# Refining a nanobody against diaminopimelate epimerase

Target, diaminopimelate epimerase from Bacillaceae (possibly a single domain): MPQILFKVQQVNRLENHHIPDTYEATVEVEIINRESGELMKQGTLPVQFNEHGSFPSISHIQQFVSDKKMQTKLLFDIRRYVRKLRPYLQPDEQ

Starting nanobody: EVQLVESGGGLVQTGDSLRLSCAASGSISRIYVMAWFRQAPGKQRELVARVIGDDLIGYADFAKVRFTISRDTAKQTVYLQMSSLRPEDTAVYYCAVVTDDGEYWGQGTQVTVSS

Predicted starting complex, target first:
């Protein structure tokens, strides 16, 4: 399986979301060939998050990669990445 | 596994500056976050500042003006420059690092600010 690297680029509050205090992380995604180290694909994906969890966009993932095994891996990995980062994404809102 | 060692704390007077350092060592996978927290006696631990990756910096409201976080990626070290210190900044300051495989914490360094 390729290596997937993540980097949050920005976080925006969603003002009209039906769940209050919901945010959207814009996450840079790089898919790297493990053997060669070559960049295979790069782009950004939105991930919403709030006190209940992190919620990747399945439709954006499907547009980003066509392979279904990669879609599943990306879905779980980006969700976990944002979940781990949630305490750090908004240091001013405790 | 990652080991974190904080240094630079001490007793200072109101208005003084201190620079805290935190060096990461050991078997370090990709670092997602390097951060500083603090905990005063009887209070909850609170985030002071963090850097996500190498350039996405954020501060708590109380730290925005007076504190600066920076990272030396080559040394795997994060710094907290604290200026215009106040008695309410008195706390144990902790370094935290989030990697691919876990979250790691240092032992803490005491900062005491006298009036």
């Amino acid at each position: 399986m390729p290596q997937i690297l993540f980097k949050v680029q920005q976080v925006n509050r969603l003002e009209n979301h039906h769940i209050p205090d919901t945010y959207e992380a814009t996450v840079e995604v790089e898919i790297i060939n493990r053997e060669s180290g070559e960049l295979m694909k790069q782009g950004t994906l939105p991930v919403q998050f709030n006190e209940h969890g992190s919620f990747p966009s399945i439709s954006h993932i499907q547009q980003f990669v066509s392979d279904k095994k990669m879609q599943t891996k990306l879905l779980f990995d980006i969700r976990r990445y944002v979940r781990k980062l949630r305490p750090y994404l908004q240091p001013d809102e405790q | 596994e990652v080991q974190l060692v904080e240094s630079g704390g001490g007793l200072v007077q109101t208005g003084d500056s201190l620079r805290l350092s935190c060096a990461a060592s050991g078997s370090i996978s990709r670092i997602y976050v390097m951060a500083w927290f603090r905990q005063a006696p009887g209070k909850q631990r609170e985030l002071v500042a963090r850097v996500i990756g190498d350039d996405l910096i954020g501060y708590a409201d109380f730290a925005k003006v007076r504190f600066t976080i920076s990272r030396d990626t080559a040394k795997q070290t994060v710094y907290l420059q604290m200026s215009s210190l106040r008695p309410e900044d008195t706390a144990v300051y902790y370094c935290a690092v989030v990697t691919d495989d876990g979250e790691y914490w240092g032992q803490g360094t005491q900062v005491t600010v006298s009036s």

Residues are numbered sequentially along each chain, not by an antibody scheme. The site centers on a target helix bearing Tyr81, Lys84, Leu85 and Tyr88, with Leu5, Lys7 and Val8 on a nearby strand. All three of the nanobody's binding loops (CDRs) reach the site, and framework residues help surround target Tyr88.

Every structure and binding effect here is computed, so however plausible, each remains an unmeasured prediction. Each candidate edits the working design, the best so far, and is compared with it. Edited residues always belong to the nanobody.

## 1. Tyr32→Leu and Gly58→Ile

Tyr32 in CDR1 rests against target Tyr81 and Leu85, while Gly58 in CDR2 has no stable partner. The calculation strongly disfavors the pair, and the starting design stays. No reliable binding pose emerges, so contacts cannot show which edit is responsible.

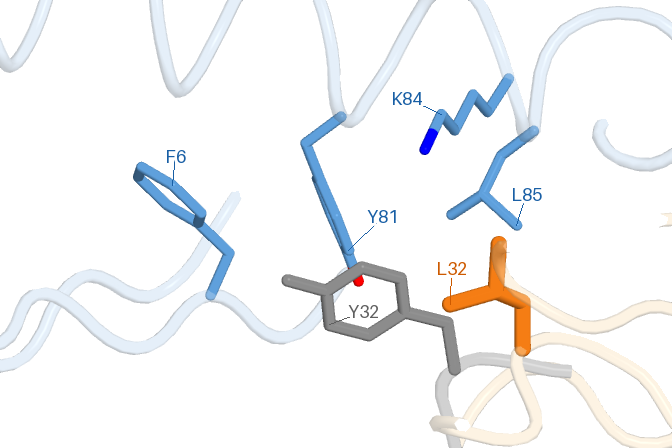
Tyr32→Leu near target Phe6, Tyr81, Lys84 and Leu85, with the old side chain gray, the new one orange and target residues blue. Only one of the repeated predictions is pictured each time, with dashes for its possible hydrogen bonds; the discussion ignores those that don't recur across predictions.

## 2. Ala96→Arg

Ala96 in CDR3 only grazes target Tyr88. The edit brings a predicted gain, and Arg96 enters the working design.

The longer side chain hydrogen-bonds to Tyr88, which probably explains the benefit. Nanobody Ile52 also settles against that ring, while Ala35 leaves it and Asp55 and Leu56 lose their hold on the target strand.

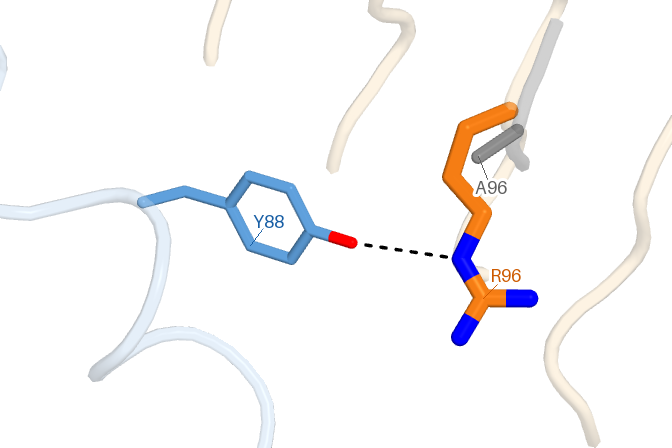
Ala96→Arg beside target Tyr88.

## 3. Leu56→Phe

Leu56 in CDR2 now just brushes target Val8 and Gln9. This candidate scores level with the working design and is set aside.

The ring lies against target Val8, Gln10 and Val11, but nanobody Arg30 and Val33 lose their packing on target Leu5 and Leu85. The changes may simply cancel.

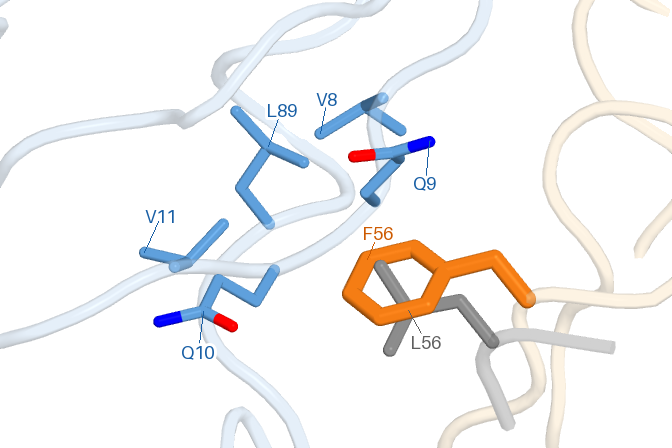
Leu56→Phe with target Val8, Gln9, Gln10, Val11 and Leu89.

## 4. Asp54→Asn and Asp100→Phe

Asp54 in CDR2 makes no lasting contact. Asp100 in CDR3 holds target Arg80 through a salt bridge and a backbone hydrogen bond. The calculation finds little difference, and neither edit is kept.

Asn54 remains unengaged. Phe100 retains the backbone bond and packs against target Asp77 and Arg80, perhaps making up for the lost charge pair.

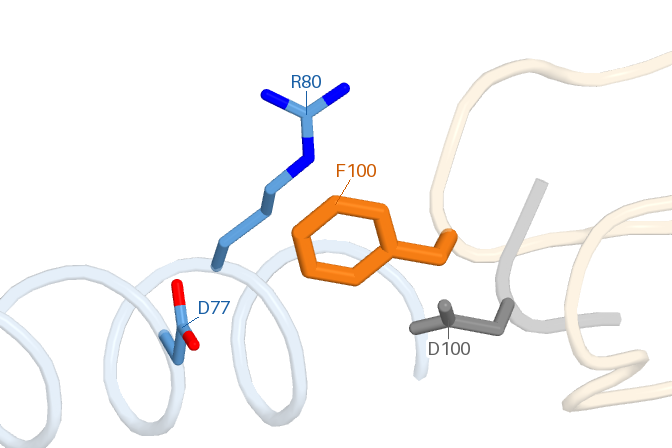
Asp100→Phe next to target Asp77 and Arg80.

## 5. Tyr32→Leu and Asp100→Phe

Here the edits replace the tyrosine touching target Tyr81 and Leu85 and the aspartate paired with target Arg80. Together they score above the working design, and both carry forward.

Leu32 contacts target Tyr81 and Lys84, while Phe100 covers Asp77, Arg80 and Tyr81. The smaller leucine may let the two share Tyr81. Its success here also casts suspicion on Ile58 in candidate 1.

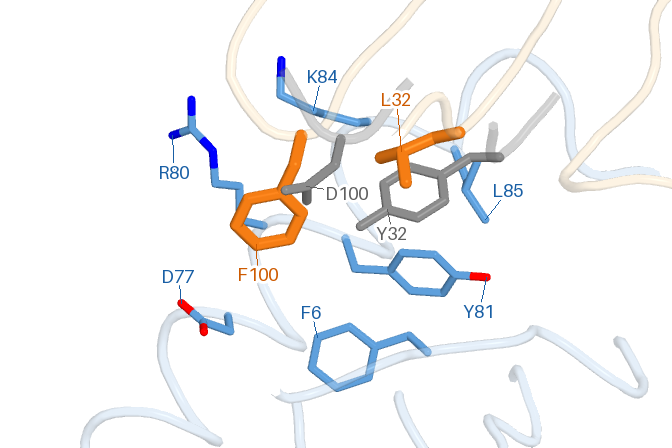
Asp100→Phe and Tyr32→Leu among target Phe6, Asp77, Arg80, Tyr81, Lys84 and Leu85.

## 6. Arg50→Lys

Arg50 in CDR2 lies against target Tyr88, hydrogen-bonds to its backbone and forms a salt bridge with target Glu93. The result is a predicted loss, so arginine stays.

Lysine preserves the Tyr88 contacts but misses Glu93. Positive charge alone seems insufficient: arginine's longer reach and broad tip probably let it serve both partners.

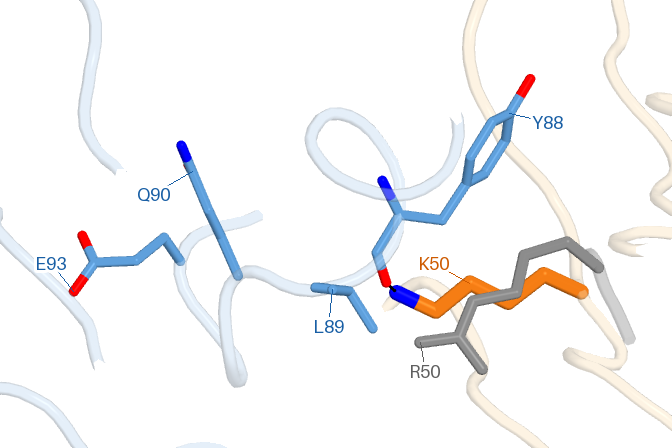
Arg50→Lys with target Tyr88, Leu89, Gln90 and Glu93.

## 7. Arg50→Ser and Tyr59→Trp

Arg50 links target Tyr88 and Glu93, and Tyr59 in CDR2 lightly touches target Gln90. This combination is disfavored by the calculation and dropped.

Ser50 hardly reaches Tyr88 and forms no salt bridge. Trp59 gains a backbone hydrogen bond with Gln90, and nanobody Leu47 and Ile52 add packing, apparently too little to compensate.

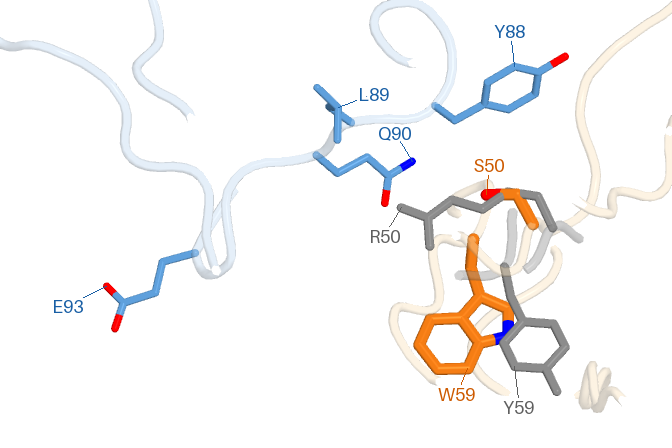
Arg50→Ser and Tyr59→Trp near target Tyr88, Leu89, Gln90 and Glu93.

## 8. Leu32→Arg and Glu103→Asp

Leu32 sits against target Tyr81 and Lys84, and Glu103 in CDR3 forms a salt bridge with that lysine. The candidate scores far below the working design and is discarded.

Its pose is too uncertain to interpret. Arginine might repel Lys84, or the shorter aspartate might fall short of it.

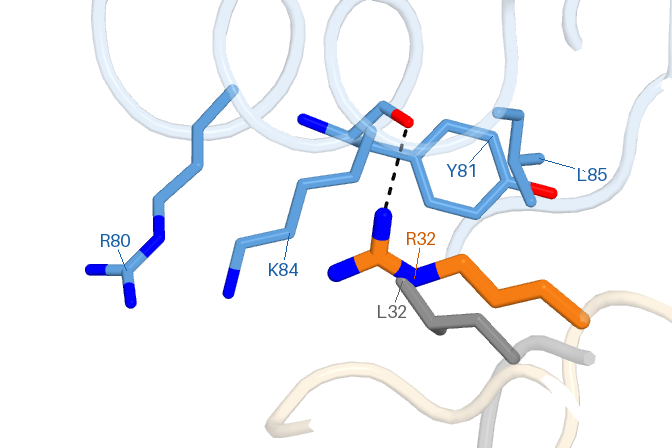
Leu32→Arg beside target Arg80, Tyr81, Lys84 and Leu85.

## 9. Arg50→Asn and Ile52→Phe

Arg50 engages target Tyr88 and Glu93, while Ile52 in CDR2 nestles against target Leu85 and Tyr88. A large predicted loss follows, leaving the working design unchanged.

The model finds no dependable placement. Asparagine lacks arginine's reach and charge, and phenylalanine could crowd the helix, but their effects cannot be separated.

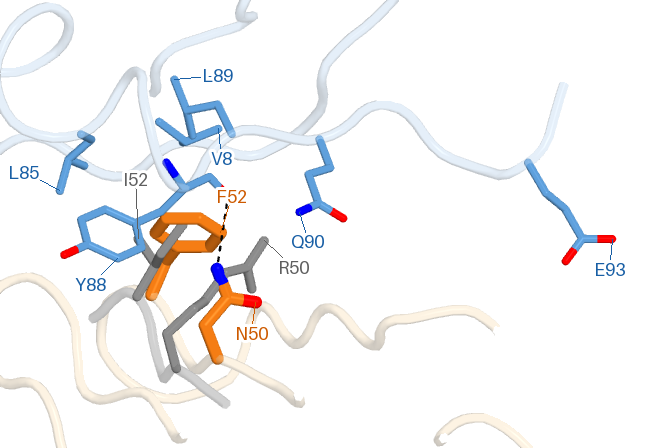
Ile52→Phe and Arg50→Asn with target Val8, Leu85, Tyr88, Leu89, Gln90 and Glu93.

## 10. Arg50→His and Asp101→Ser

Alongside Arg50, the link to target Tyr88 and Glu93, this candidate changes CDR3's Asp101, which skims target Arg80 and Lys84. It scores below the working design and is not adopted.

His50 still packs against Tyr88 but loses the hydrogen bond and salt bridge, the likeliest cost. Ser101 stays marginal, and a restored salt bridge from nanobody Asp55 to target Lys7 does not rescue the pair.

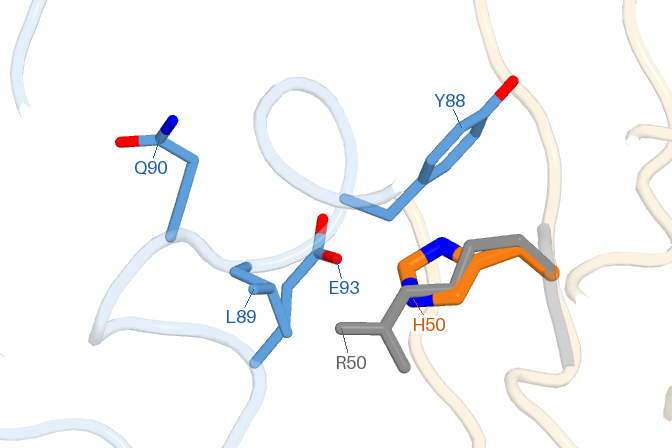
Arg50→His near target Tyr88, Leu89, Gln90 and Glu93.

## 11. Ile52→Val and Asp101→Ser

Ile52 contacts target Leu85 and Tyr88, whereas Asp101 is at the fringe of target Arg80 and Lys84. The pair is strongly disfavored by the calculation, and both original residues stay.

Val52 touches target Leu85 and Leu89 but no longer Tyr88, and Ser101 only grazes Arg80. Poorer packing around Tyr88 may matter, as may removing a negative charge near basic residues. These modest shifts do not fully explain so large a drop.

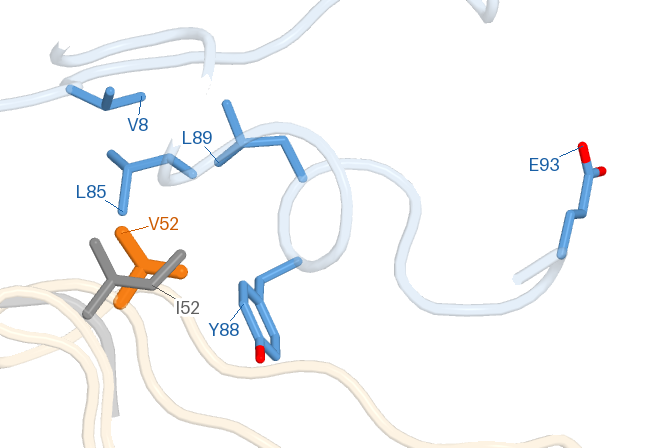
Ile52→Val among target Val8, Leu85, Tyr88, Leu89 and Glu93.

## 12. Glu103→Arg

Glu103 pairs with target Lys84. Reversing its charge produces a large predicted loss, so glutamate remains.

No trustworthy pose is found. The edit probably turns attraction to Lys84 into repulsion, and candidate 8 hints that side-chain length matters too.

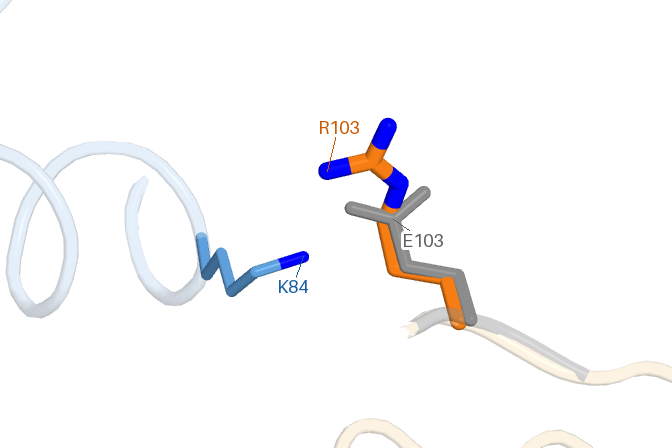
Glu103→Arg beside target Lys84, with the variant laid onto the earlier design's pose.

## 13. Phe100→Trp and Gly102→Asp

Phe100 covers target Asp77, Arg80 and Tyr81, and Gly102 in CDR3 scarcely meets target Lys84. The calculation favors this candidate, which becomes the working design.

Trp100 keeps those contacts and extends to target Phe6. Asp102 remains peripheral, though its charge may suit Lys84. Nanobody Thr99 gains a backbone hydrogen bond with Lys84, and Asp55 pairs with target Lys7. The larger ring is a plausible contributor, but the edits share the credit.

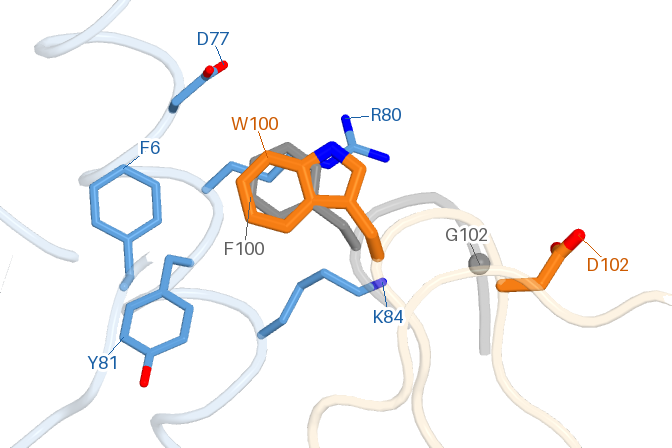
Phe100→Trp and Gly102→Asp with target Phe6, Asp77, Arg80, Tyr81 and Lys84.

## 14. Gly58→Asn and Trp100→Phe

Gly58 lies just within reach of target Gln90, and Trp100 spans target Phe6, Asp77, Arg80 and Tyr81. This pair scores far below the working design and is left behind.

Phe100 loses Phe6, Asn58 finds no steady partner, and nanobody Arg50 parts from target Glu93. Since phenylalanine served in an earlier working design, replacing the flexible glycine may add to the damage by disturbing CDR2.

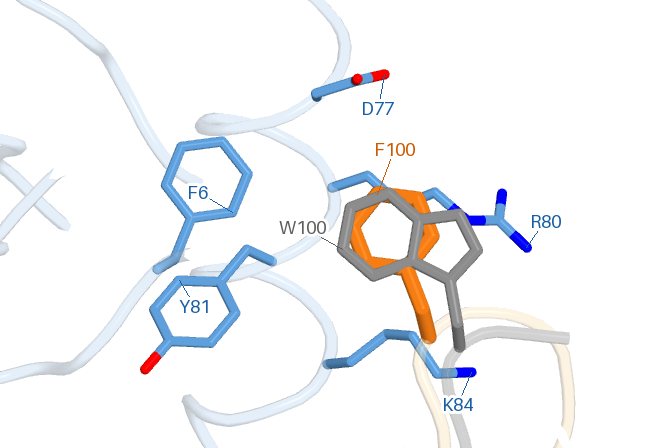
Trp100→Phe near target Phe6, Asp77, Arg80, Tyr81 and Lys84.

## 15. Arg30→Asp and Leu32→Ile

Arg30 in CDR1 hydrogen-bonds to the backbone of target Ile4, and Leu32 touches target Tyr81 and Lys84. The outcome is a predicted loss, and neither edit is retained.

Asp30 loses contact, and Ile32 exchanges Lys84 for Leu85. Either change could outweigh the contacts gained elsewhere, from nanobody Ile52 to target Val8 and from nanobody Asp101 to target Arg80.

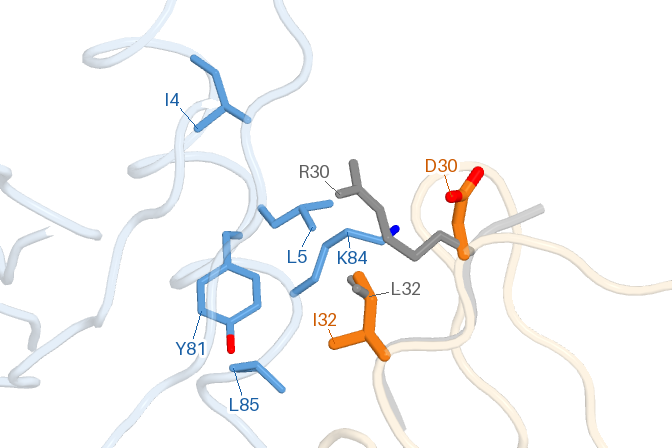
Leu32→Ile and Arg30→Asp with target Ile4, Leu5, Tyr81, Lys84 and Leu85.

## 16. Trp100→Asp

This edit returns the starting residue to where tryptophan covers target Phe6, Asp77, Arg80 and Tyr81. It is heavily disfavored by the calculation, so Trp100 stays.

Asp100 keeps only the backbone hydrogen bond with Arg80, without its earlier salt bridge. As a lone edit, it shows that tryptophan matters in this design, most likely through its broad packing surface.

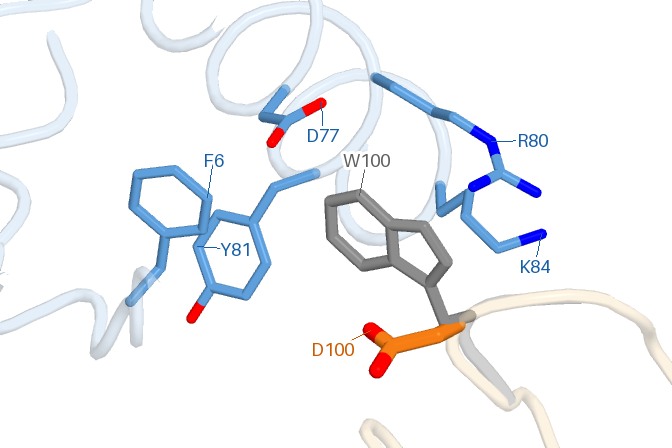
Trp100→Asp among target Phe6, Asp77, Arg80, Tyr81 and Lys84.

## 17. Leu32→Tyr

Leu32, against target Tyr81 and Lys84, reverts to the starting tyrosine. The candidate scores below the working design, and leucine is kept.

Like isoleucine, tyrosine touches target Tyr81 and Leu85 but misses Lys84. Leucine's shape may fit best against the hydrocarbon stem of that lysine.

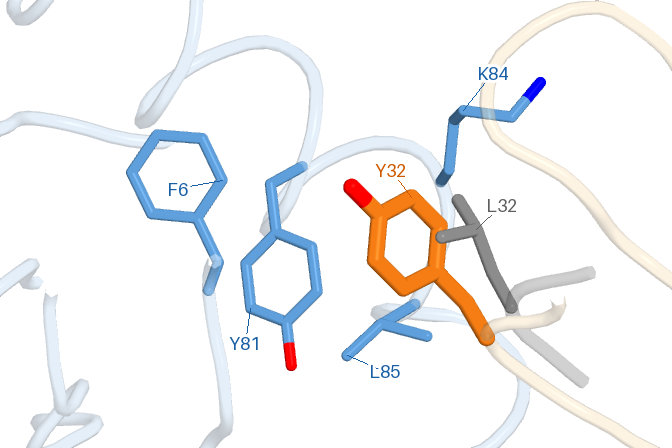
Leu32→Tyr beside target Phe6, Tyr81, Lys84 and Leu85.

## The resulting design

Candidate 13 is the best overall, scoring far above the start with a confidently modelled interface. It carries Tyr32→Leu, Ala96→Arg, Asp100→Trp and Gly102→Asp.

Final nanobody: EVQLVESGGGLVQTGDSLRLSCAASGSISRILVMAWFRQAPGKQRELVARVIGDDLIGYADFAKVRFTISRDTAKQTVYLQMSSLRPEDTAVYYCRVVTWDDEYWGQGTQVTVSS

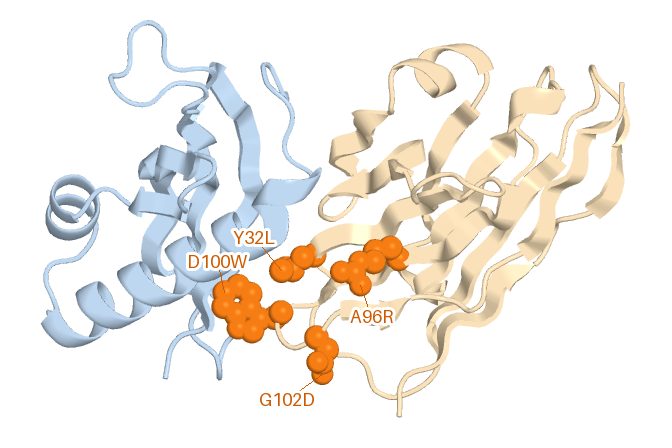
The whole final complex, with the target pale blue, the nanobody pale orange and side chains that differ from the start as orange spheres.

## What this target wants

Around target Tyr88, the predictions favor nonpolar packing from nanobody Val33, Phe37, Ile52 and Val98, with hydrogen bonds from Arg96 and Arg50. Position 50 appears to need arginine, the only residue tried there that also reaches target Glu93.

Farther along the helix, they favor a large aromatic at nanobody position 100 to cover target Phe6, Asp77, Arg80 and Tyr81. Leucine at 32 suits target Tyr81 and Lys84, and glutamate at 103 complements that lysine's charge.

The calculations argue against shortening Arg50, placing a positive charge at 103, or restoring Asp100 or Tyr32. Replacing Arg30, Ile52 or Gly58 also looks risky, though those edits were only tried in pairs. Extra packing on the target strand from position 56 brings no predicted benefit.